# Designing a minibinder against a phage terminase small subunit

The target is a P27 family phage terminase small subunit from Hyphomicrobiales, possibly a single domain of it: MPERRLWVSILRENAIEGEAALSLLKSTLESHQRARLCREQVDNEGSTYLDRFEQPKPHPLLAAERDARASFLAGMRALKLDMVGDER

The starting design is a 94-residue minibinder: SALEDLRRFVEDGDPDGLAAFASGLRARIAAGDDALDEILRELDEQARSGDEERIEEALTVLGVLRSVLPDEQFEAERRRLEALRERYRRRRAQ

This is the structural model for those sequences.
Amino acid sequence: MPERRLWVSILRENAIEGEAALSLLKSTLESHQRARLCREQVDNEGSTYLDRFEQPKPHPLLAAERDARASFLAGMRALKLDMVGDER
Amino acid sequence: SALEDLRRFVEDGDPDGLAAFASGLRARIAAGDDALDEILRELDEQARSGDEERIEEALTVLGVLRSVLPDEQFEAERRRLEALRERYRRRRAQ
């Protein structure tokens, strides 16, 4: 599971201290998982479906994926884990 | 053991367990208990006796312990584990 690998990697490379920060990290990675699972389901079912009037409509999980991805990125920024480059 | 509990909290992604562990460990350190030294000794032994995966696990656990270690002690432990990892990698490359 990629979220478990992220959890381990982040804990190893960063000082995540206290219940609030650890809980935020967990929630952030749950958002990553949600986004990934939404994408997988859309991939399995197709990005559109026909409504009762035979009009193409976007899969409902496309919006859920977008929202979960935004939550993941917001959590990463709040934990200051979105920085580029070597911080060693 | 305390180290086994800590590893379990990391593997399970248990933020409440990790926070409680760190708080309890700080209290024991403040009381003069040698619990931290025992954890570090066991961590080092498991890293020495294992493969690269065990060394990576030890580095992860050390990262979690950063909040209860003086900076100099944390860096010394990290350098030692990284040297073990490099030595292992060099042996595997040969």

The target site is mostly helical. It combines nonpolar Trp7, Val8, Leu11, Leu22 and Leu29 with basic Arg4, Arg12 and Lys26, acidic Glu3, Glu13 and Glu19, and polar Ser23. Loops contribute Met1, Asn14, Ala15 and Glu17. All structures and binding effects described here are computed, not measured.

## Round 1

Problem: In the binder's fourth helix, what comes of changing Leu59 to Ile and Ser67 to Glu?

Solution: The variant ranks worse than the starting design, which remains the running best. Neither can be placed reliably on the target, so contacts offer no explanation.

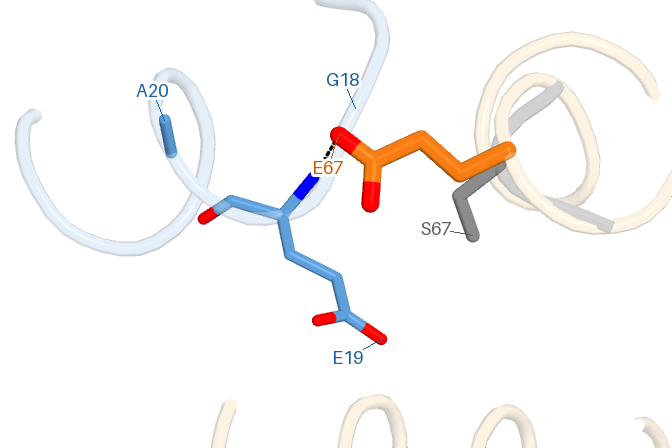
Ser67 to Glu near target Gly18, Glu19 and Ala20, with the old binder overlaid on the new pose (old side chain gray, new one orange, target residues blue). The close-ups each come from a single predicted structure, whose polar contacts are dashed; the text follows the consensus of the predictions, so the two can differ.

## Round 2

Problem: How do Pro15 to Phe and Asp16 to Lys, in the binder's second helix, affect the design?

Solution: The pair is predicted to impair binding and is dropped. It adds an aromatic ring and reverses a charge, but the binding position stays uncertain, and neither change can be singled out.

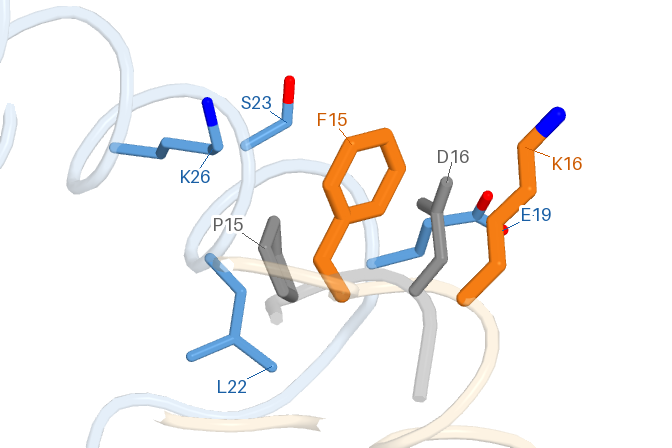
Pro15 to Phe and Asp16 to Lys, with target Glu19, Leu22, Ser23 and Lys26.

## Round 3

Problem: What follows from Gly63 to Asn in the binder's fourth helix?

Solution: By the model, this variant is less likely to bind, so the starting design stays. Asparagine can form hydrogen bonds, but with no dependable docking arrangement its partners are unknown.

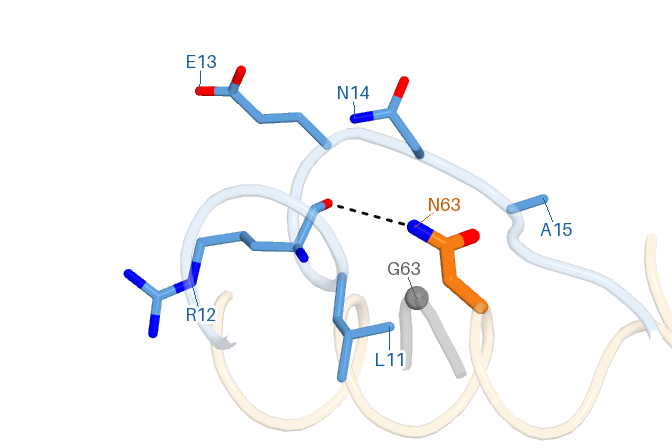
Gly63 to Asn beside target Leu11 through Ala15.

## Round 4

Problem: What does Gly13 to Met do in the loop after the binder's first helix?

Solution: The design is predicted to bind far more tightly and becomes the running best. A well-defined complex now emerges. Met13 lies against target Arg4, Trp7 and Lys26, and its backbone hydrogen-bonds to Lys26. Its flexible, nonpolar side chain probably anchors the binder by fitting against the tryptophan ring and the hydrocarbon stems of the basic residues, which glycine cannot do.

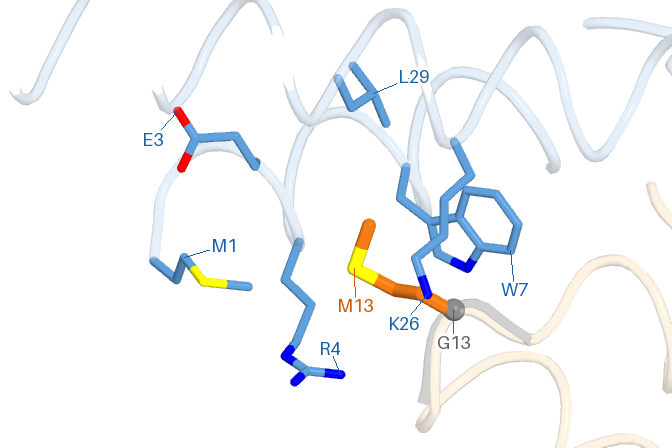
Gly13 to Met among target Arg4, Trp7, Lys26 and Leu29.

## Round 5

Problem: How does the binder fare with Glu11 to Ile in its first helix and Ala19 to Val in its second?

Solution: It ranks far worse, and both changes are discarded. Position 11 keeps its backbone hydrogen bond to target Arg4, and position 19 still meets target Glu19. Binder Glu56 and Thr60 even gain contacts with target Arg12 and Leu11, respectively, so the contacts do not explain the drop. Both new residues branch near the backbone, which may suit these helices poorly.

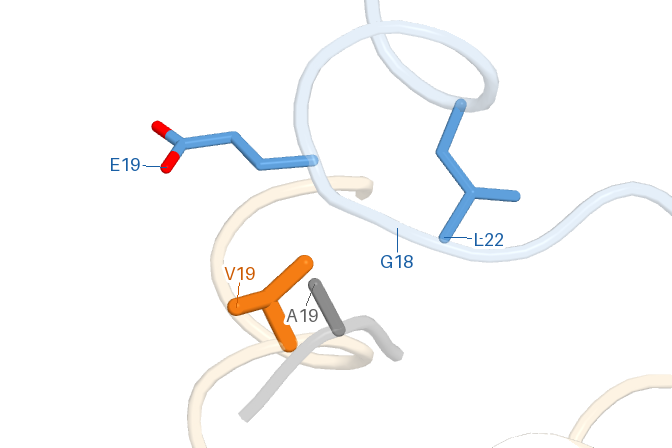
Ala19 to Val beside target Gly18, Glu19 and Leu22.

## Round 6

Problem: With Met13 in place, what results from Asp16 to Ala together with Gly63 to Asn?

Solution: The pair is expected to enhance affinity and joins the running best. Binder Asp16 sits near the similarly charged target Glu19; alanine only grazes that residue and probably relieves repulsion. Where Gly63 merely brushes the target, Asn63 hydrogen-bonds to the backbone of Leu11 and Asn14 and rests against Arg12. Binder Arg66 loses its contact with target Ala15.

The credit cannot be divided between the changes. Asn63 ranks worse alone in round 3, so any benefit may depend on Met13 or Ala16.

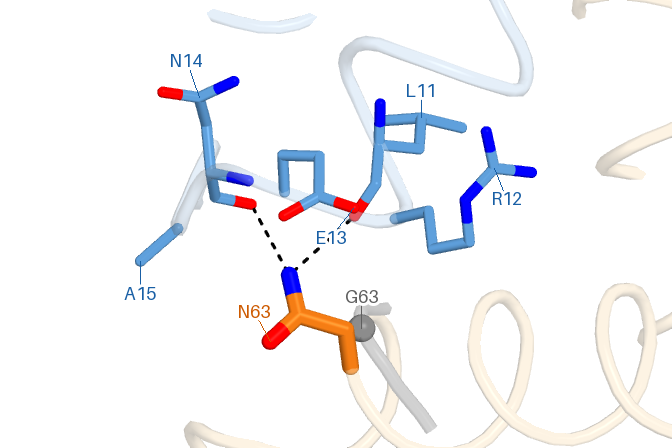
Gly63 to Asn with target Leu11, Arg12 and Asn14.

## Round 7

Problem: What is the effect of Asn63 to Val in the binder's fourth helix?

Solution: Binding is predicted to be weaker, so Asn63 stays. Valine touches target Leu11 and Arg12, but its side chain cannot hydrogen-bond to the target backbone. Binder Leu59 also loses contact with Arg12, and binder Val64 with Leu11. In the docked design, this spot appears to favor a polar amide over nonpolar bulk.

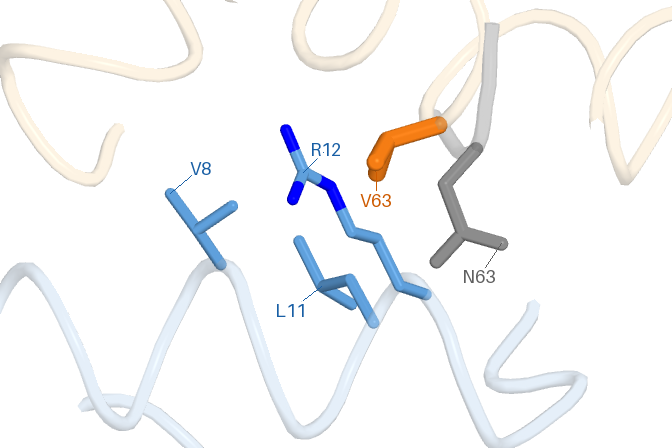
Asn63 to Val near target Val8, Leu11 and Arg12, with the old binder overlaid on the new pose.

## Round 8

Problem: What happens with Met13 to Gly in the binder's loop and Ser67 to Ala in its fourth helix?

Solution: The variant is far less likely to bind, by the model, and is set aside. Gly13 retains the backbone hydrogen bond to target Lys26 but gives up methionine's packing against Arg4, Trp7, Lys26 and Leu29. Ala67 meets target Glu17 just as serine does. Given round 4, the missing methionine side chain is the likelier cause.

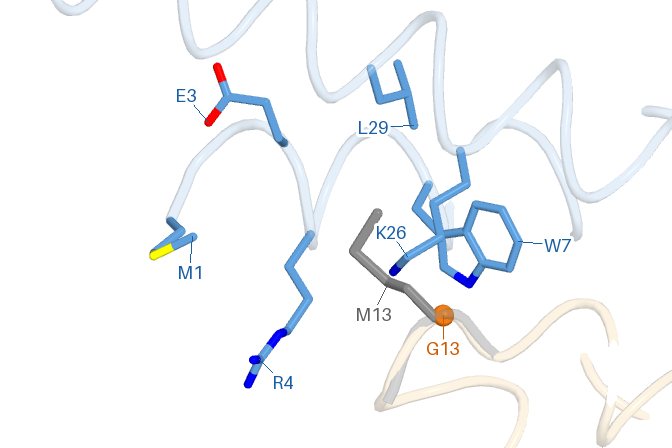
Met13 to Gly among target Arg4, Trp7, Lys26 and Leu29.

## Round 9

Problem: How does the design respond to Pro15 to Ile at the start of its second helix?

Solution: This change is expected to reduce affinity greatly, and proline is kept. Pro15 nestles against target Leu22, Ser23 and Lys26, whereas the isoleucine variant has no reliable placement. Both residues are nonpolar, so proline's compact ring or its restraint on the backbone probably matters.

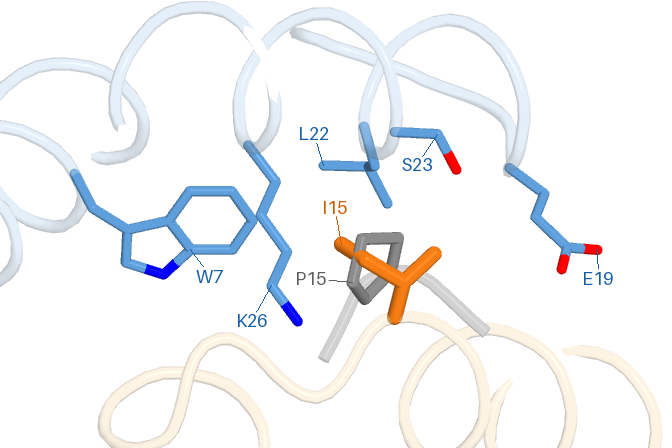
Pro15 to Ile near target Leu22, Ser23 and Lys26.

## Round 10

Problem: What comes of Glu56 to Met in the binder's fourth helix?

Solution: The change is predicted to improve binding, giving a new running best. Glu56 forms a salt bridge with target Arg12; methionine packs against that arginine instead, and binder Asn63 gains a hydrogen bond to its backbone. Salt bridges must compete with water, so covering arginine's hydrocarbon stem may be worth more here than pairing its charge.

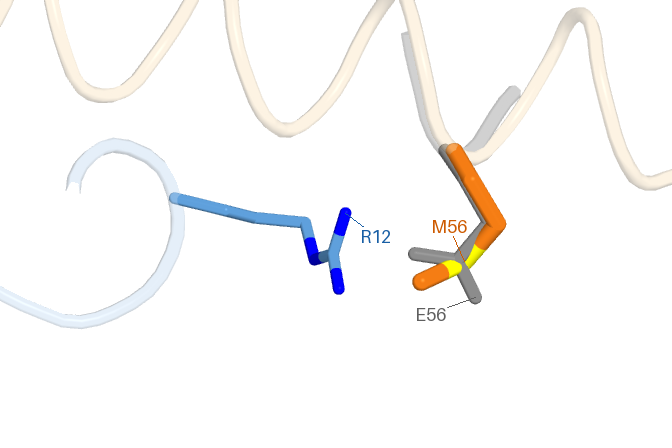
Glu56 to Met beside target Arg12.

## Round 11

Problem: What does Ser23 to Asp do in the binder's second helix?

Solution: The ranking is about the same, and the change is not kept. Neither residue makes lasting contact with the target, so the added charge presumably finds no partner there.

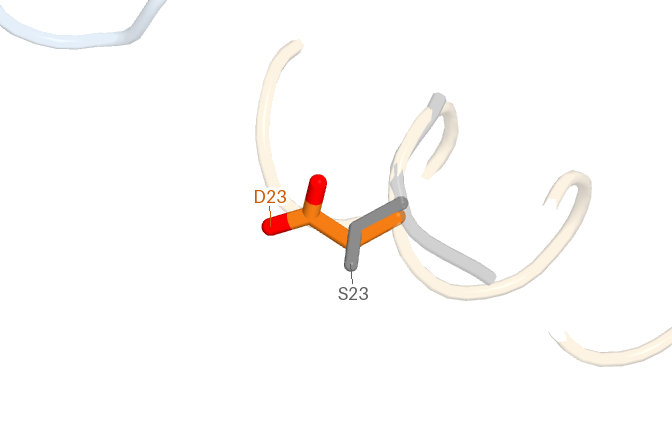
Ser23 to Asp, with no target residue close enough to draw.

## Round 12

Problem: How does Glu11 to Leu, in the binder's first helix, affect the design?

Solution: Predicted binding is essentially unchanged, and Glu11 stays. The hydrogen bond to target Arg4 uses the binder's backbone and survives. This casts suspicion on Val19 in round 5, although leucine does not test isoleucine's different branching.

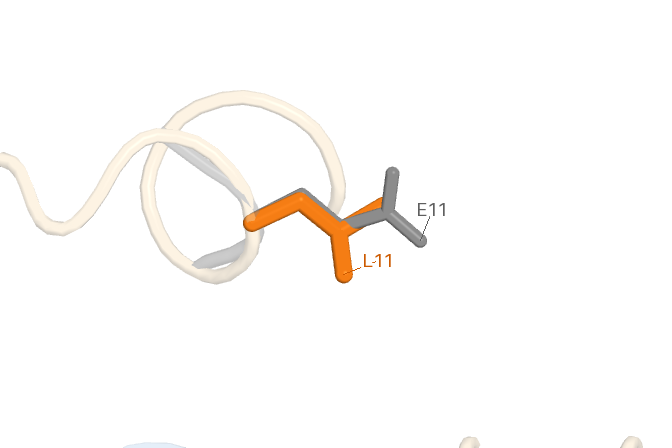
Glu11 to Leu, with no target residue near enough to show.

## Round 13

Problem: What follows from Arg54 to Ser in the binder's fourth helix?

Solution: The variant ranks about level with the running best, which stands. Although this helix meets the target, neither residue at position 54 does so consistently, which likely makes length and charge unimportant there.

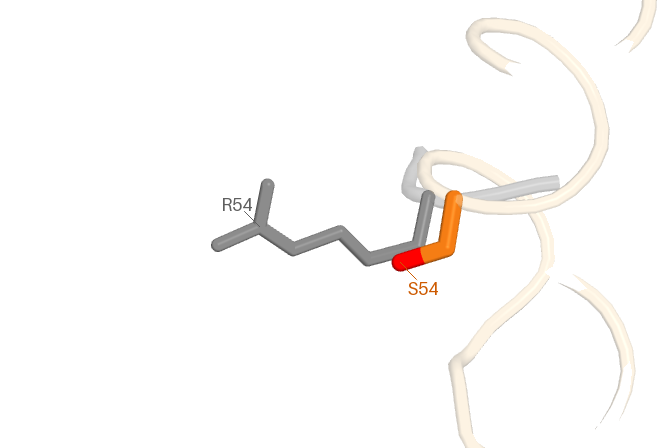
Arg54 to Ser, with no target residue within drawing range.

## Round 14

Problem: How does the binder fare with Met13 to Lys and Asp14 to Met, both in its loop?

Solution: It is predicted to bind far more weakly, and neither change is retained. The model can no longer place it with confidence. Lysine would bring positive charge to Met13's spot beside target Arg4 and Lys26, a plausible source of repulsion. Methionine at position 14, where aspartate only skims target Trp7, does not rescue the design, though its own effect is unknown.

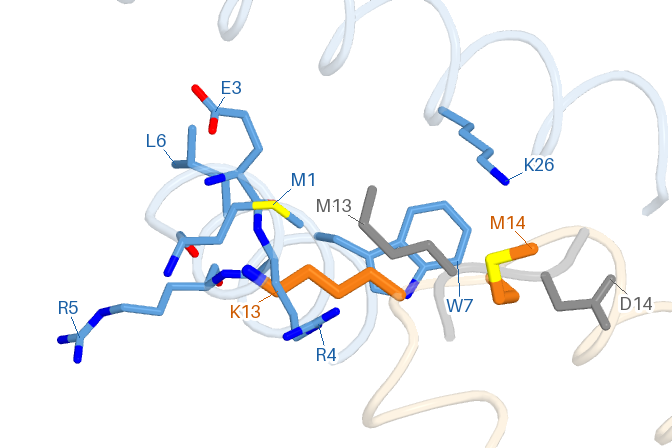
Met13 to Lys and Asp14 to Met, overlaid on the earlier design's pose near target Arg4, Trp7 and Lys26.

## Round 15

Problem: What is the effect of Asp44 to Asn in the binder's third helix?

Solution: Expected affinity hardly moves, and Asp44 remains. The change removes a charge while preserving shape, at a position with no stable target contact before or after.

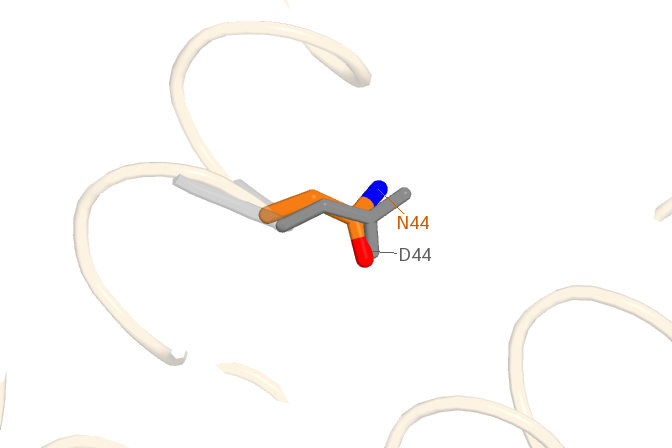
Asp44 to Asn, with no target residue close enough to draw.

## Round 16

Problem: What results from Pro15 to Arg in the binder's second helix and Asn63 to Ala in its fourth?

Solution: The pair ranks far worse and is rejected. No dependable complex remains. Arginine replaces the proline that fits against target Leu22, Ser23 and Lys26, while alanine lacks the amide that bonds to the backbone of target Leu11, Arg12 and Asn14. Rounds 7 and 9 suggest that either loss could contribute.

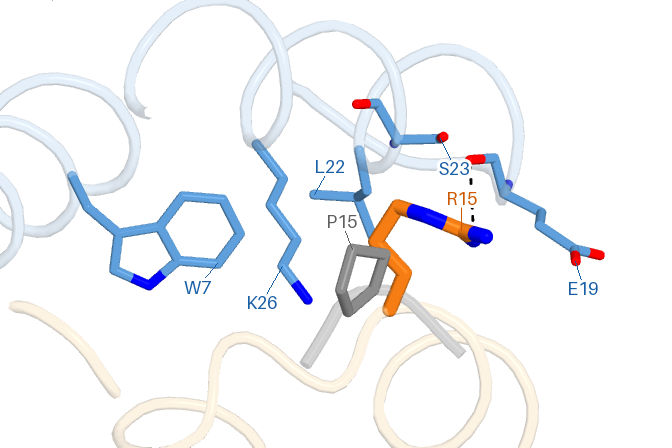
Pro15 to Arg near target Leu22, Ser23 and Lys26.

## Round 17

Problem: What happens with Phe9 to Leu and Glu11 to Leu in the binder's first helix?

Solution: By the model, the design is about as likely to bind as before, and neither change carries forward. Position 9 has no persistent target contact with either residue, and position 11 again keeps its backbone hydrogen bond to target Arg4.

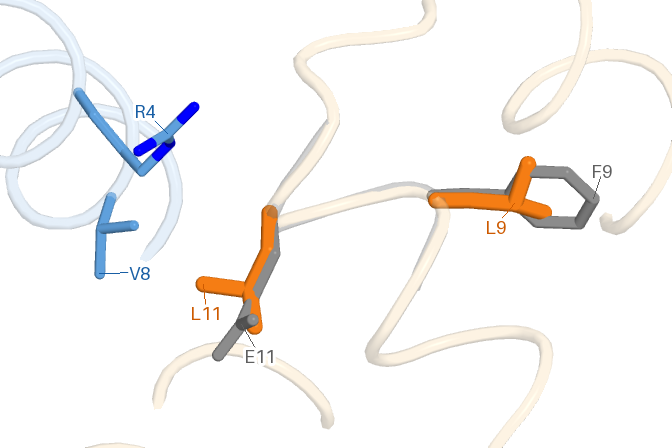
Phe9 to Leu and Glu11 to Leu, with target Arg4 and Val8.

## Round 18

Problem: What does Asp12 to Gln do at the end of the binder's first helix?

Solution: Predicted binding stays much the same, so Asp12 is kept. Both residues only graze target Lys26, suggesting that aspartate's attraction to it contributes little.

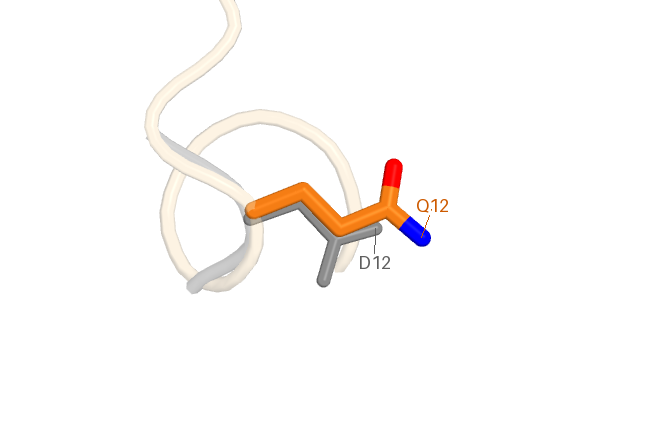
Asp12 to Gln, with no target residue near enough to show.

## Round 19

Problem: How does the design respond to Arg7 to Ile in its first helix?

Solution: It ranks about the same, and the running best is unchanged. Neither side chain steadily engages the target, so the added nonpolar surface presumably has nothing there to cover.

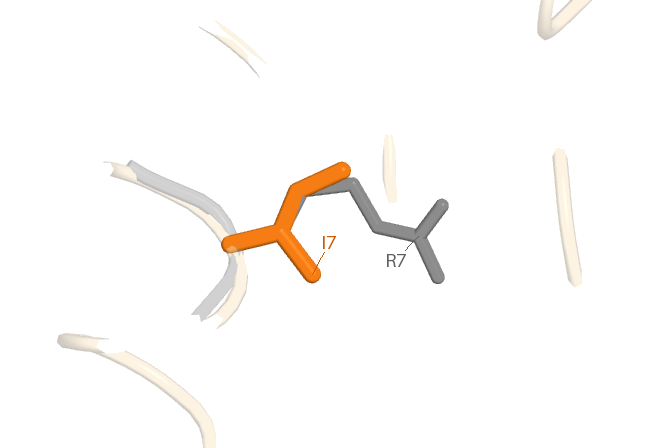
Arg7 to Ile, with no target residue within drawing range.

## What this target wants

The best design overall comes from round 10 and carries Gly13 to Met, Asp16 to Ala, Glu56 to Met and Gly63 to Asn. It ranks far better than the start and has a confidently modelled interface.

Its sequence is: SALEDLRRFVEDMDPAGLAAFASGLRARIAAGDDALDEILRELDEQARSGDEERIMEALTVLNVLRSVLPDEQFEAERRRLEALRERYRRRRAQ

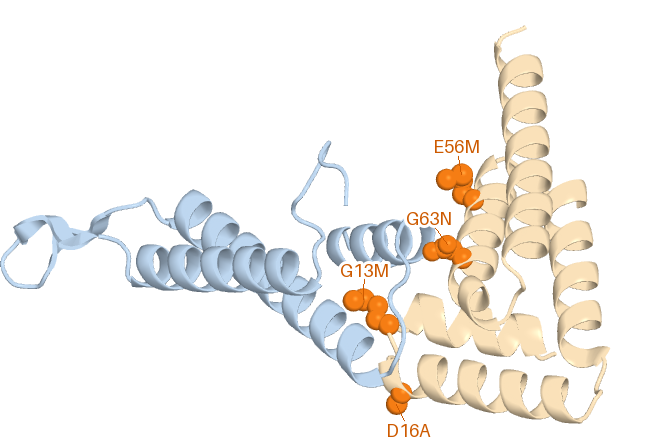
The whole final complex, with the target pale blue, the binder pale orange and side chains that differ from the start as orange spheres.

The predictions favor a binder that holds two patches. At the first, they favor flexible, nonpolar methionine at binder position 13, against target Arg4, Trp7, Lys26 and Leu29, and compact proline at 15, against Leu22, Ser23 and Lys26. Binder Leu18 covers target Trp7 and Leu22, while the backbones of binder Val10 and Glu11 bond to target Trp7 and Arg4, respectively. Small, uncharged alanines at binder positions 16 and 19 appear to suit the area around target Glu19, though neither is tested alone.

At the second patch, the predictions favor packing around target Arg12, with methionine preferred to glutamate at binder position 56 and Leu59 and Thr60 alongside. With the first patch anchored, they favor asparagine's amide at 63 for bonding to the target backbone. Binder Val64 and Ser67 extend the interface to target Leu11 and Glu17.

The predictions argue against replacing Met13 or Pro15, putting valine at 63 and, less certainly, placing negative charge at 16 or a branched residue at 19. The changes tried at binder positions with little or no side-chain contact, namely 7, 9, 12, 23, 44 and 54, along with leucine at 11, leave predicted binding about where it is.